Scientist: The target is a peptidase A2 domain-containing protein from Leptolyngbyaceae, possibly just one domain, and the binder is a nanobody.

Target sequence: MSSKSIYRLQRYGTLFILRAVVMGETEDSRVLRLLVDTGSSFTVLSATILREIGCQADLSTRKISIMAAGGMIQAPTLQVPSFHCLGQQVENFRAIALDLPFNPLVNGLLGVDFLDRCGAVIDIKKSEIRVQPE

Starting nanobody: QVQLVESGGGSVQPGESLRLSCQASGRTYTFNGMAWYRQAPGKQRELVARIFQAGSPIYGDSAWGRFTISRDNTRNTVYLQMTSLNVEDTAVYYCNGLLINDPNNPTITRYWGRGTQVTVSS

In silico complex, binder last:
Amino acid sequence: MSSKSIYRLQRYGTLFILRAVVMGETEDSRVLRLLVDTGSSFTVLSATILREIGCQADLSTRKISIMAAGGMIQAPTLQVPSFHCLGQQVENFRAIALDLPFNPLVNGLLGVDFLDRCGAVIDIKKSEIRVQPE
Amino acid sequence: QVQLVESGGGSVQPGESLRLSCQASGRTYTFNGMAWYRQAPGKQRELVARIFQAGSPIYGDSAWGRFTISRDNTRNTVYLQMTSLNVEDTAVYYCNGLLINDPNNPTITRYWGRGTQVTVSS
Repeated sequence: MSSKSIYRLQRYGTLFILRAVVMGETEDSRVLRLLVDTGSSFTVLSATILREIGCQADLSTRKISIMAAGGMIQAPTLQVPSFHCLGQQVENFRAIALDLPFNPLVNGLLGVDFLDRCGAVIDIKKSEIRVQPE
Repeated sequence: QVQLVESGGGSVQPGESLRLSCQASGRTYTFNGMAWYRQAPGKQRELVARIFQAGSPIYGDSAWGRFTISRDNTRNTVYLQMTSLNVEDTAVYYCNGLLINDPNNPTITRYWGRGTQVTVSS
């Protein structure tokens, strides 16, 4: 029996923000504030927070090119042991590790990669997101 | 109300094996992570192993290659299989569960068992 899940988004002006949890090797778990961003193909998590839970880039870390506000940049991708968002827990979740110093309100972006995974429907008028995991 | 109950501790000789169990009770919750920690006299508590909801494990340095954490899909139980035990493994072993409450505004609640003694002596 499948059930739909509806989650309320926190609205800050025209921005929609939710909270997610990352878990690492230690008891250290971090709650992240993520901007819901249909303009980002990939989920982006704070590199600083990921380092605090034991996830950090080294010379062998894979990087990809992404389009940011100031042009193309290179950013590492890291595998996070556990990522909990919108009622779903994804283990070994791969995300872009990048700090977003221009937006102190958030610790990252929830991208289309995750939104598509959970079949998200965003209701802007109600400030809600409905998910239907497969 | 959630309770974690450890069992399987005891006294063994070096080189022997033990299997610890931790059963969560009172429950419709699935823990987002479960773990074994240990604390030897005069030392700080350390992570032995952690297992996430879908079964992915992480091991602390002291456990790597000798201990295995697993979950029983049917019994809401987590195990620690310990092999090649030595005297430095003597400690109280604690079960820990991590629950994420309220997915919209997540809070993290940690549950601890009372511990089970493991003693390795010749």

Where is the site?

Colleague: It spans target strands bearing V21, M23, H84 and E91, plus nearby loops. Numbering is sequential along each chain, not by an antibody scheme. Every structure and outcome here is computed, with no binding measurements behind it. Each candidate is compared with the parent, the best design so far.

Scientist: Binder L98, in CDR3, touches target M23. Is L98Y an upgrade?

Colleague: Yes, a predicted upgrade, and it becomes the parent. Tyrosine keeps M23 and also meets target H84, probably helping by offering both a ring for packing and a hydroxyl for hydrogen bonding.

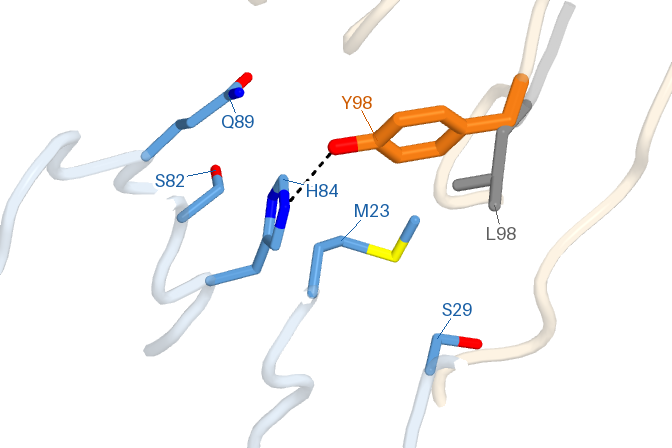
L98Y near target M23 and H84, with the old side chain gray, the new orange and target residues blue. Here and below, any dashes link polar atoms that lie close in one sampled model; the text counts only contacts that most of the models share.

Scientist: Binder Q53 and R110 hydrogen-bond with target E91 and E27, respectively, while P106 touches target R19 and V21. Are Q53L, P106I and R110Y together expected to enhance or reduce affinity?

Colleague: They're expected to reduce it. Y110 bonds to target S29 instead and I106 adds target A20, but binder Y98 loses H84, which may be the cost.

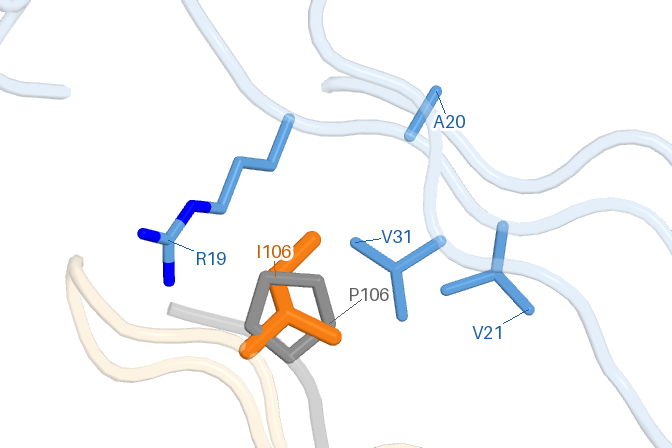
P106I beside target R19, A20 and V21.

Scientist: Binder N32 bonds to target Q89, F52 nestles against target M23, P81, S82 and E91, and P103 meets target Y7 and G87. Do N32F, F52H and P103T reduce affinity?

Colleague: Yes, sharply in the prediction, leaving no reliable binding arrangement. Losing asparagine's polar group or phenylalanine's nonpolar surface could each matter.

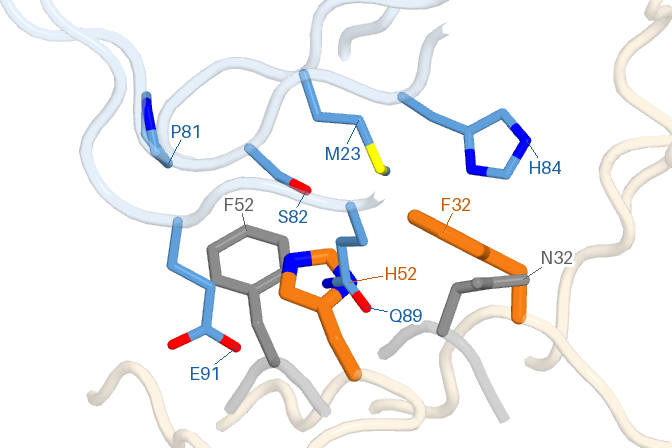
F52H and N32F near target M23, P81 and Q89.

Scientist: Binder S56, in CDR2, hydrogen-bonds to target E91 and N92. How would S56G change the interaction?

Colleague: It's predicted to weaken it greatly, with no dependable placement. Glycine removes the hydroxyl and loosens the backbone, so serine probably anchors this loop.

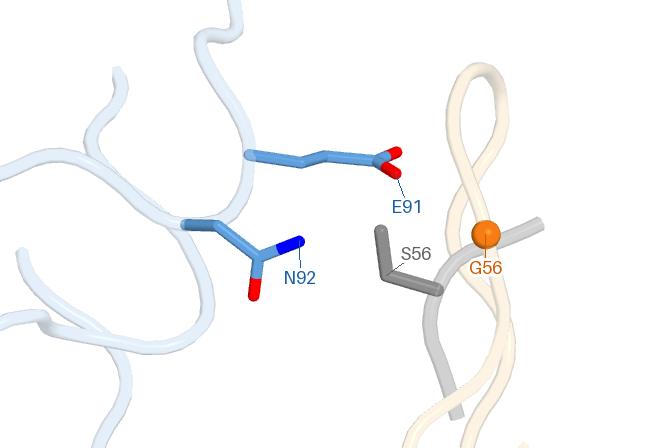
S56G beside target E91 and N92.

Scientist: Binder N104 touches target Y7 and bonds to target R8's backbone. Is N104R an upgrade?

Colleague: No, a predicted downgrade. Arginine keeps Y7 but drops the bond. Its bulk and positive charge may sit poorly near target K4 and R8.

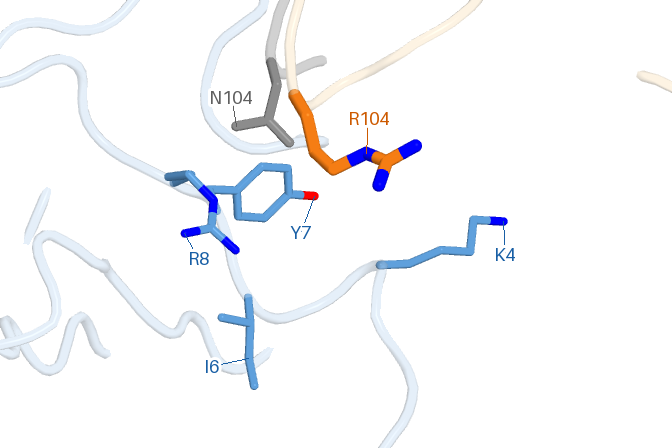
N104R near target K4, Y7 and R8.

Scientist: Binder F52 and S56 both meet target E91, and I100 touches target V21 and H84. Should F52Y, S56K and I100L enhance or reduce affinity?

Colleague: A large reduction is expected, and the complex becomes uncertain. Losing serine again is a plausible cause, though not isolated here.

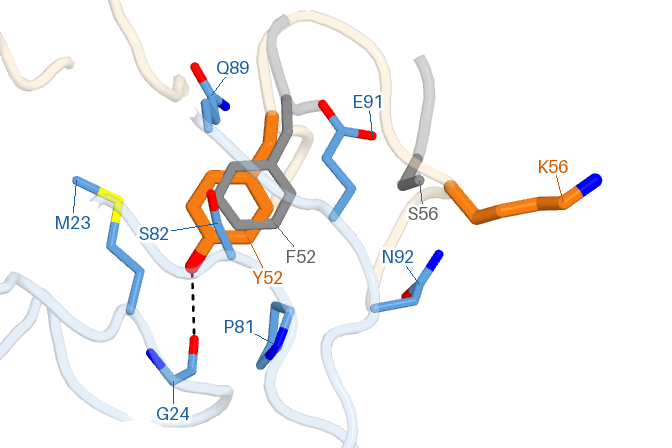
F52Y and S56K near target M23, E91 and N92.

Scientist: Binder A54 and S56 make backbone bonds to target E91, and P103 touches target Y7. Do A54K, S56Q and P103I reduce affinity?

Colleague: Yes, heavily, by prediction, with no trustworthy pose. Longer side chains may crowd CDR2's close approach to E91.

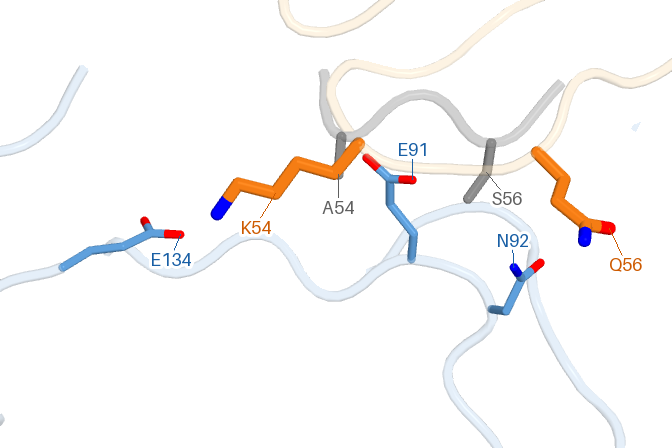
S56Q and A54K near target E91 and N92.

Scientist: Binder I58 touches target P81, while P106 and I108 cover target V21. How would I58R, P106L and I108K change the interaction?

Colleague: They're modelled to weaken it greatly. R58 gains a salt bridge with target E25, but K108 leaves V21 for target S29 and binder Y98 loses H84. The new polar contacts apparently can't repay the lost packing.

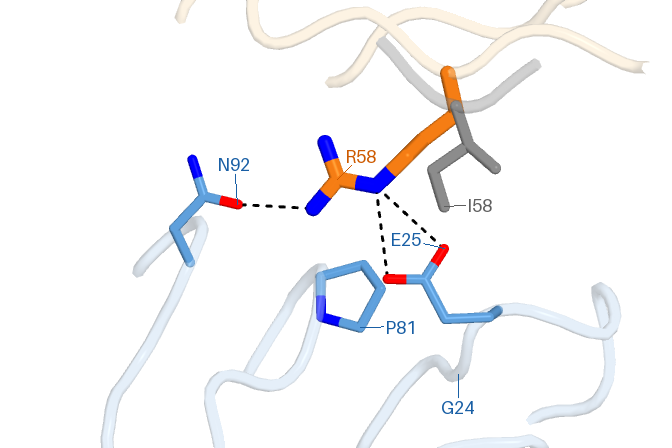
I58R near target E25, P81 and N92.

Scientist: Binder T28, in CDR1, has no steady contact, Q53's backbone bonds to target E91, and R110 bonds to target E27's backbone. Is T28D with Q53L and R110Y an upgrade?

Colleague: Yes, a predicted upgrade, and all are carried forward. D28 makes no lasting contact, L53 keeps the backbone bond, and Y110 only grazes target M23, E27 and S29. The contacts don't explain the gain.

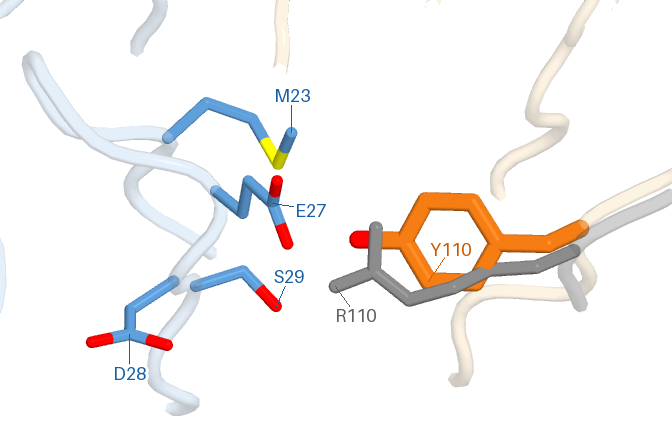
R110Y near target M23, E27 and S29.

Scientist: Binder F52 and Y98 share target M23, and G55 brushes target E91. Are F52K, G55D and Y98E expected to enhance or reduce affinity?

Colleague: To reduce it drastically, with no convincing complex predicted. Charges probably suit M23's greasy surface poorly, and aspartate may repel E91.

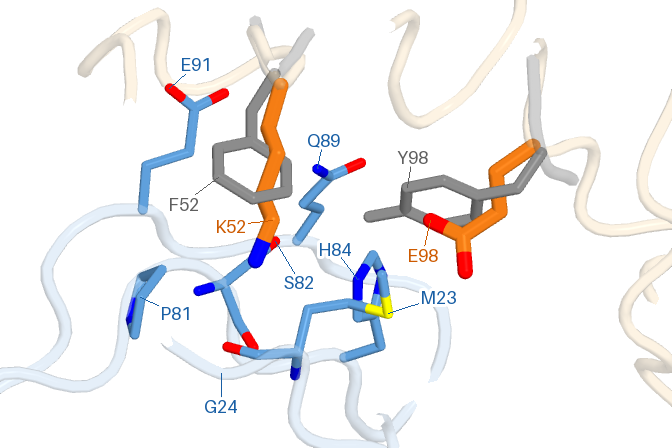
F52K and Y98E, overlaid on the parent's pose, near target M23, H84 and E91.

Scientist: Binder A54 bonds to target E91, P103 touches target Y7 and G87, and I108 touches target V21. Do A54Y, P103F and I108N reduce affinity?

Colleague: Yes, the predicted drop is large, and the binder's position is unresolved. Added rings may be hard to fit, and asparagine is a poor partner for valine.

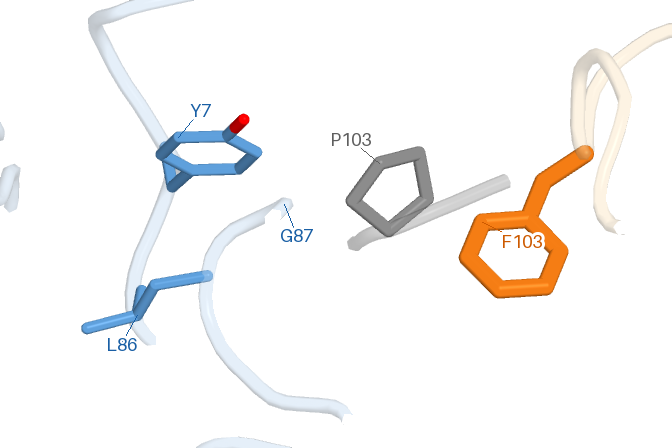
P103F, overlaid on the parent's pose, near target Y7, L86 and G87.

Scientist: Binder S56 bonds to target E91 and N92, Y98 to target H84, and N104 to target K4 and R8. How would S56H, Y98P and N104I change the interaction?

Colleague: They'd weaken it severely in the prediction, leaving no credible arrangement. Both the serine and the tyrosine are gone, and proline may also distort the backbone.

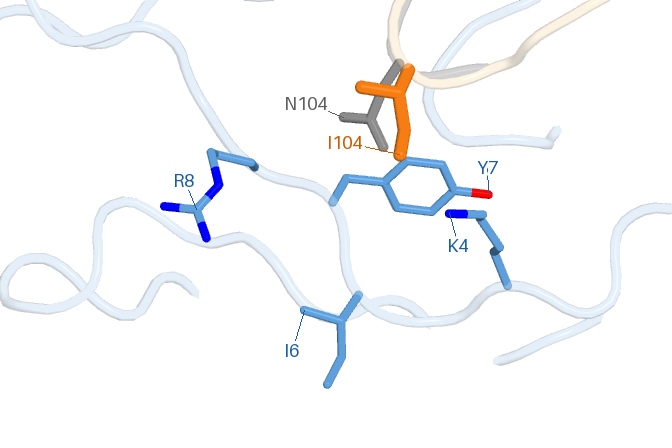
N104I near target K4, Y7 and R8.

Scientist: Binder A54 meets target E91 through its backbone. Is A54Y alone an upgrade?

Colleague: No, a large predicted downgrade, with no settled pose. In this parent, the ring may disturb how CDR2 sits against E91.

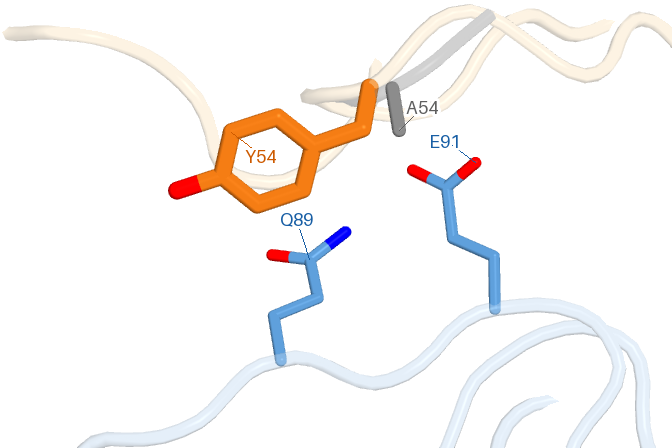
A54Y beside target Q89 and E91.

Scientist: Binder L53 bonds to target E91, Y98 holds target M23 and H84, and P103 touches target Y7 and G87. Should L53S, Y98L and P103I enhance or reduce affinity?

Colleague: They're expected to reduce it greatly. S53 keeps the backbone bond, but L98 gives up H84 and I103 has no steady partner. That fits tyrosine's earlier benefit, though other edits may contribute.

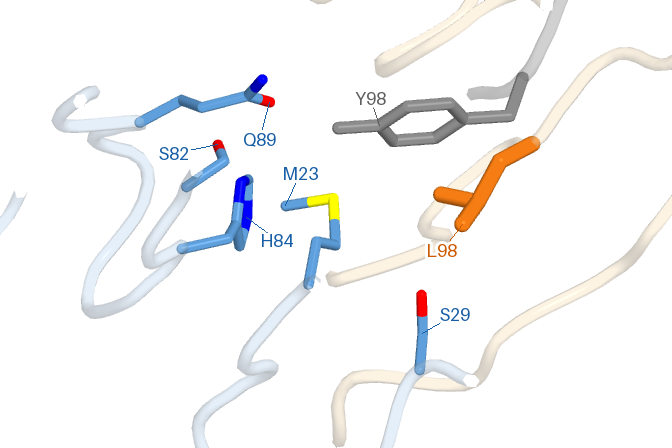
Y98L near target M23 and H84.

Scientist: Binder I58 now touches target E25, N104 meets target K4, Y7 and R8, and I108 touches target V21. Do I58V, N104G and I108V reduce affinity?

Colleague: No, they raise predicted affinity, giving a new parent. V58 rests against target P81, V108 keeps V21, and G104 just skims Y7. Binder P106 gains target A20, and Y110 bonds to target S29. Smaller side chains may let the loops settle, and N104's bonds appear dispensable here.

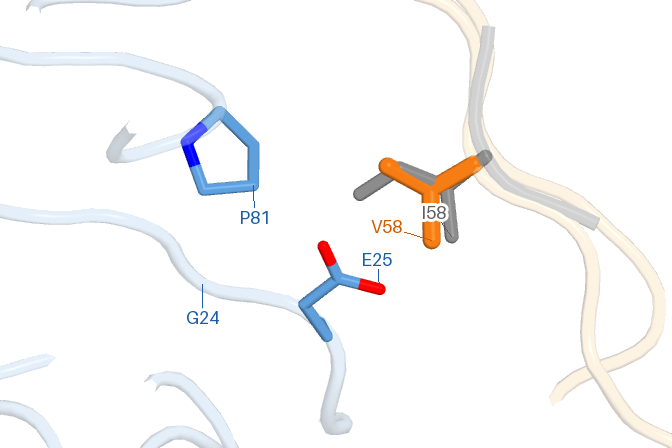
I58V near target E25 and P81.

Scientist: Binder A54 bonds to target E91, P103 touches target Y7, and P106 covers target R19, A20 and V21. How would A54Y, P103V and P106I change the interaction?

Colleague: They likely wouldn't change its predicted strength, so the parent stays. Y54 lies against target Q89 and E91 and bonds to target E134, while binder R45 pairs with target E27. These gains may offset losing target Y7, A20 and H84's contact with Y98. Tyrosine's effect at 54 seems to depend on context.

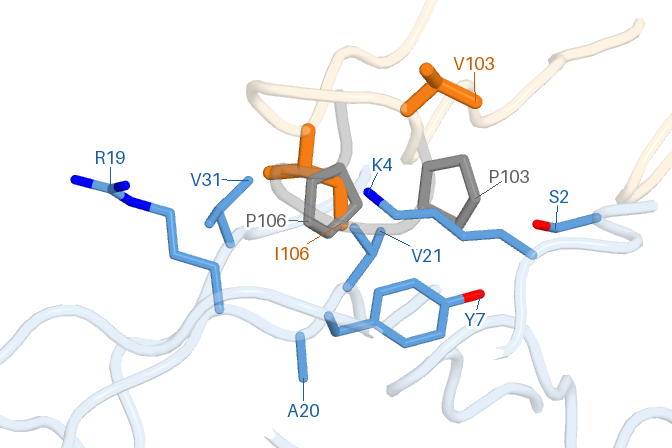
P106I and P103V near target Y7, R19 and V21.

Scientist: Binder Y29 has no steady contact, A54 bonds to target E91, and P103 touches target Y7. Is Y29V with A54Y and P103V an upgrade?

Colleague: No, a large predicted downgrade. Y54 again reaches target Q89, but without the E134 bond. Binder Y98 loses H84, and neither new valine holds the target. Y29 might support CDR1's shape, though that isn't isolated.

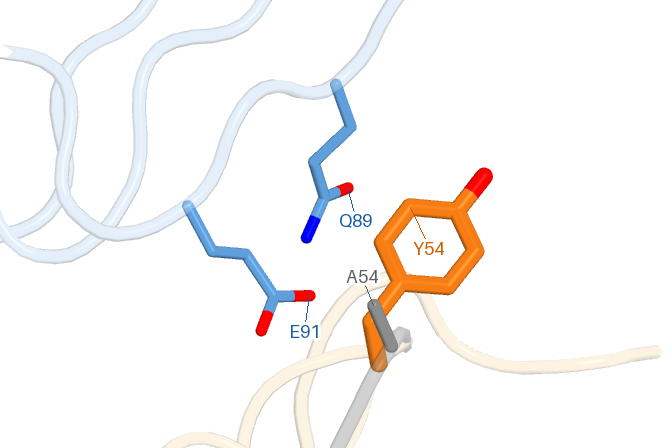
A54Y near target Q89 and E91.

Scientist: Which design comes out best?

Colleague: The one with T28D, Q53L, I58V, L98Y, N104G, I108V and R110Y. It is predicted to be far better than the start, with a confidently modelled interface.

Final sequence: QVQLVESGGGSVQPGESLRLSCQASGRDYTFNGMAWYRQAPGKQRELVARIFLAGSPVYGDSAWGRFTISRDNTRNTVYLQMTSLNVEDTAVYYCNGYLINDPGNPTVTYYWGRGTQVTVSS

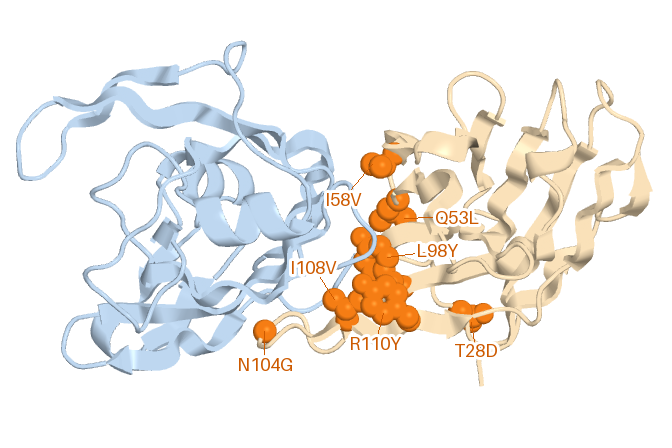
The final complex, with the target pale blue, the binder pale orange and side chains that differ from the start as orange spheres.

Scientist: So what does this target want from a binder?

Colleague: The predictions favor tyrosine at binder 98, spanning target M23 and H84, and serine at 56, bonding to target E91 and N92. Single edits support both. Alanine at 54 is the safer choice beside E91.

With less direct evidence, they favor binder F52 against target M23 and P81, polar N32 at target Q89, and proline at 103 against target Y7. Binder 100, 106 and 108 should give target V21 nonpolar cover, and small residues suit 58, 104 and 108 in combination.

They argue against replacing S56, putting arginine at 104, placing charges against the nonpolar patches, or trading Y98's hold on H84 for new polar contacts elsewhere.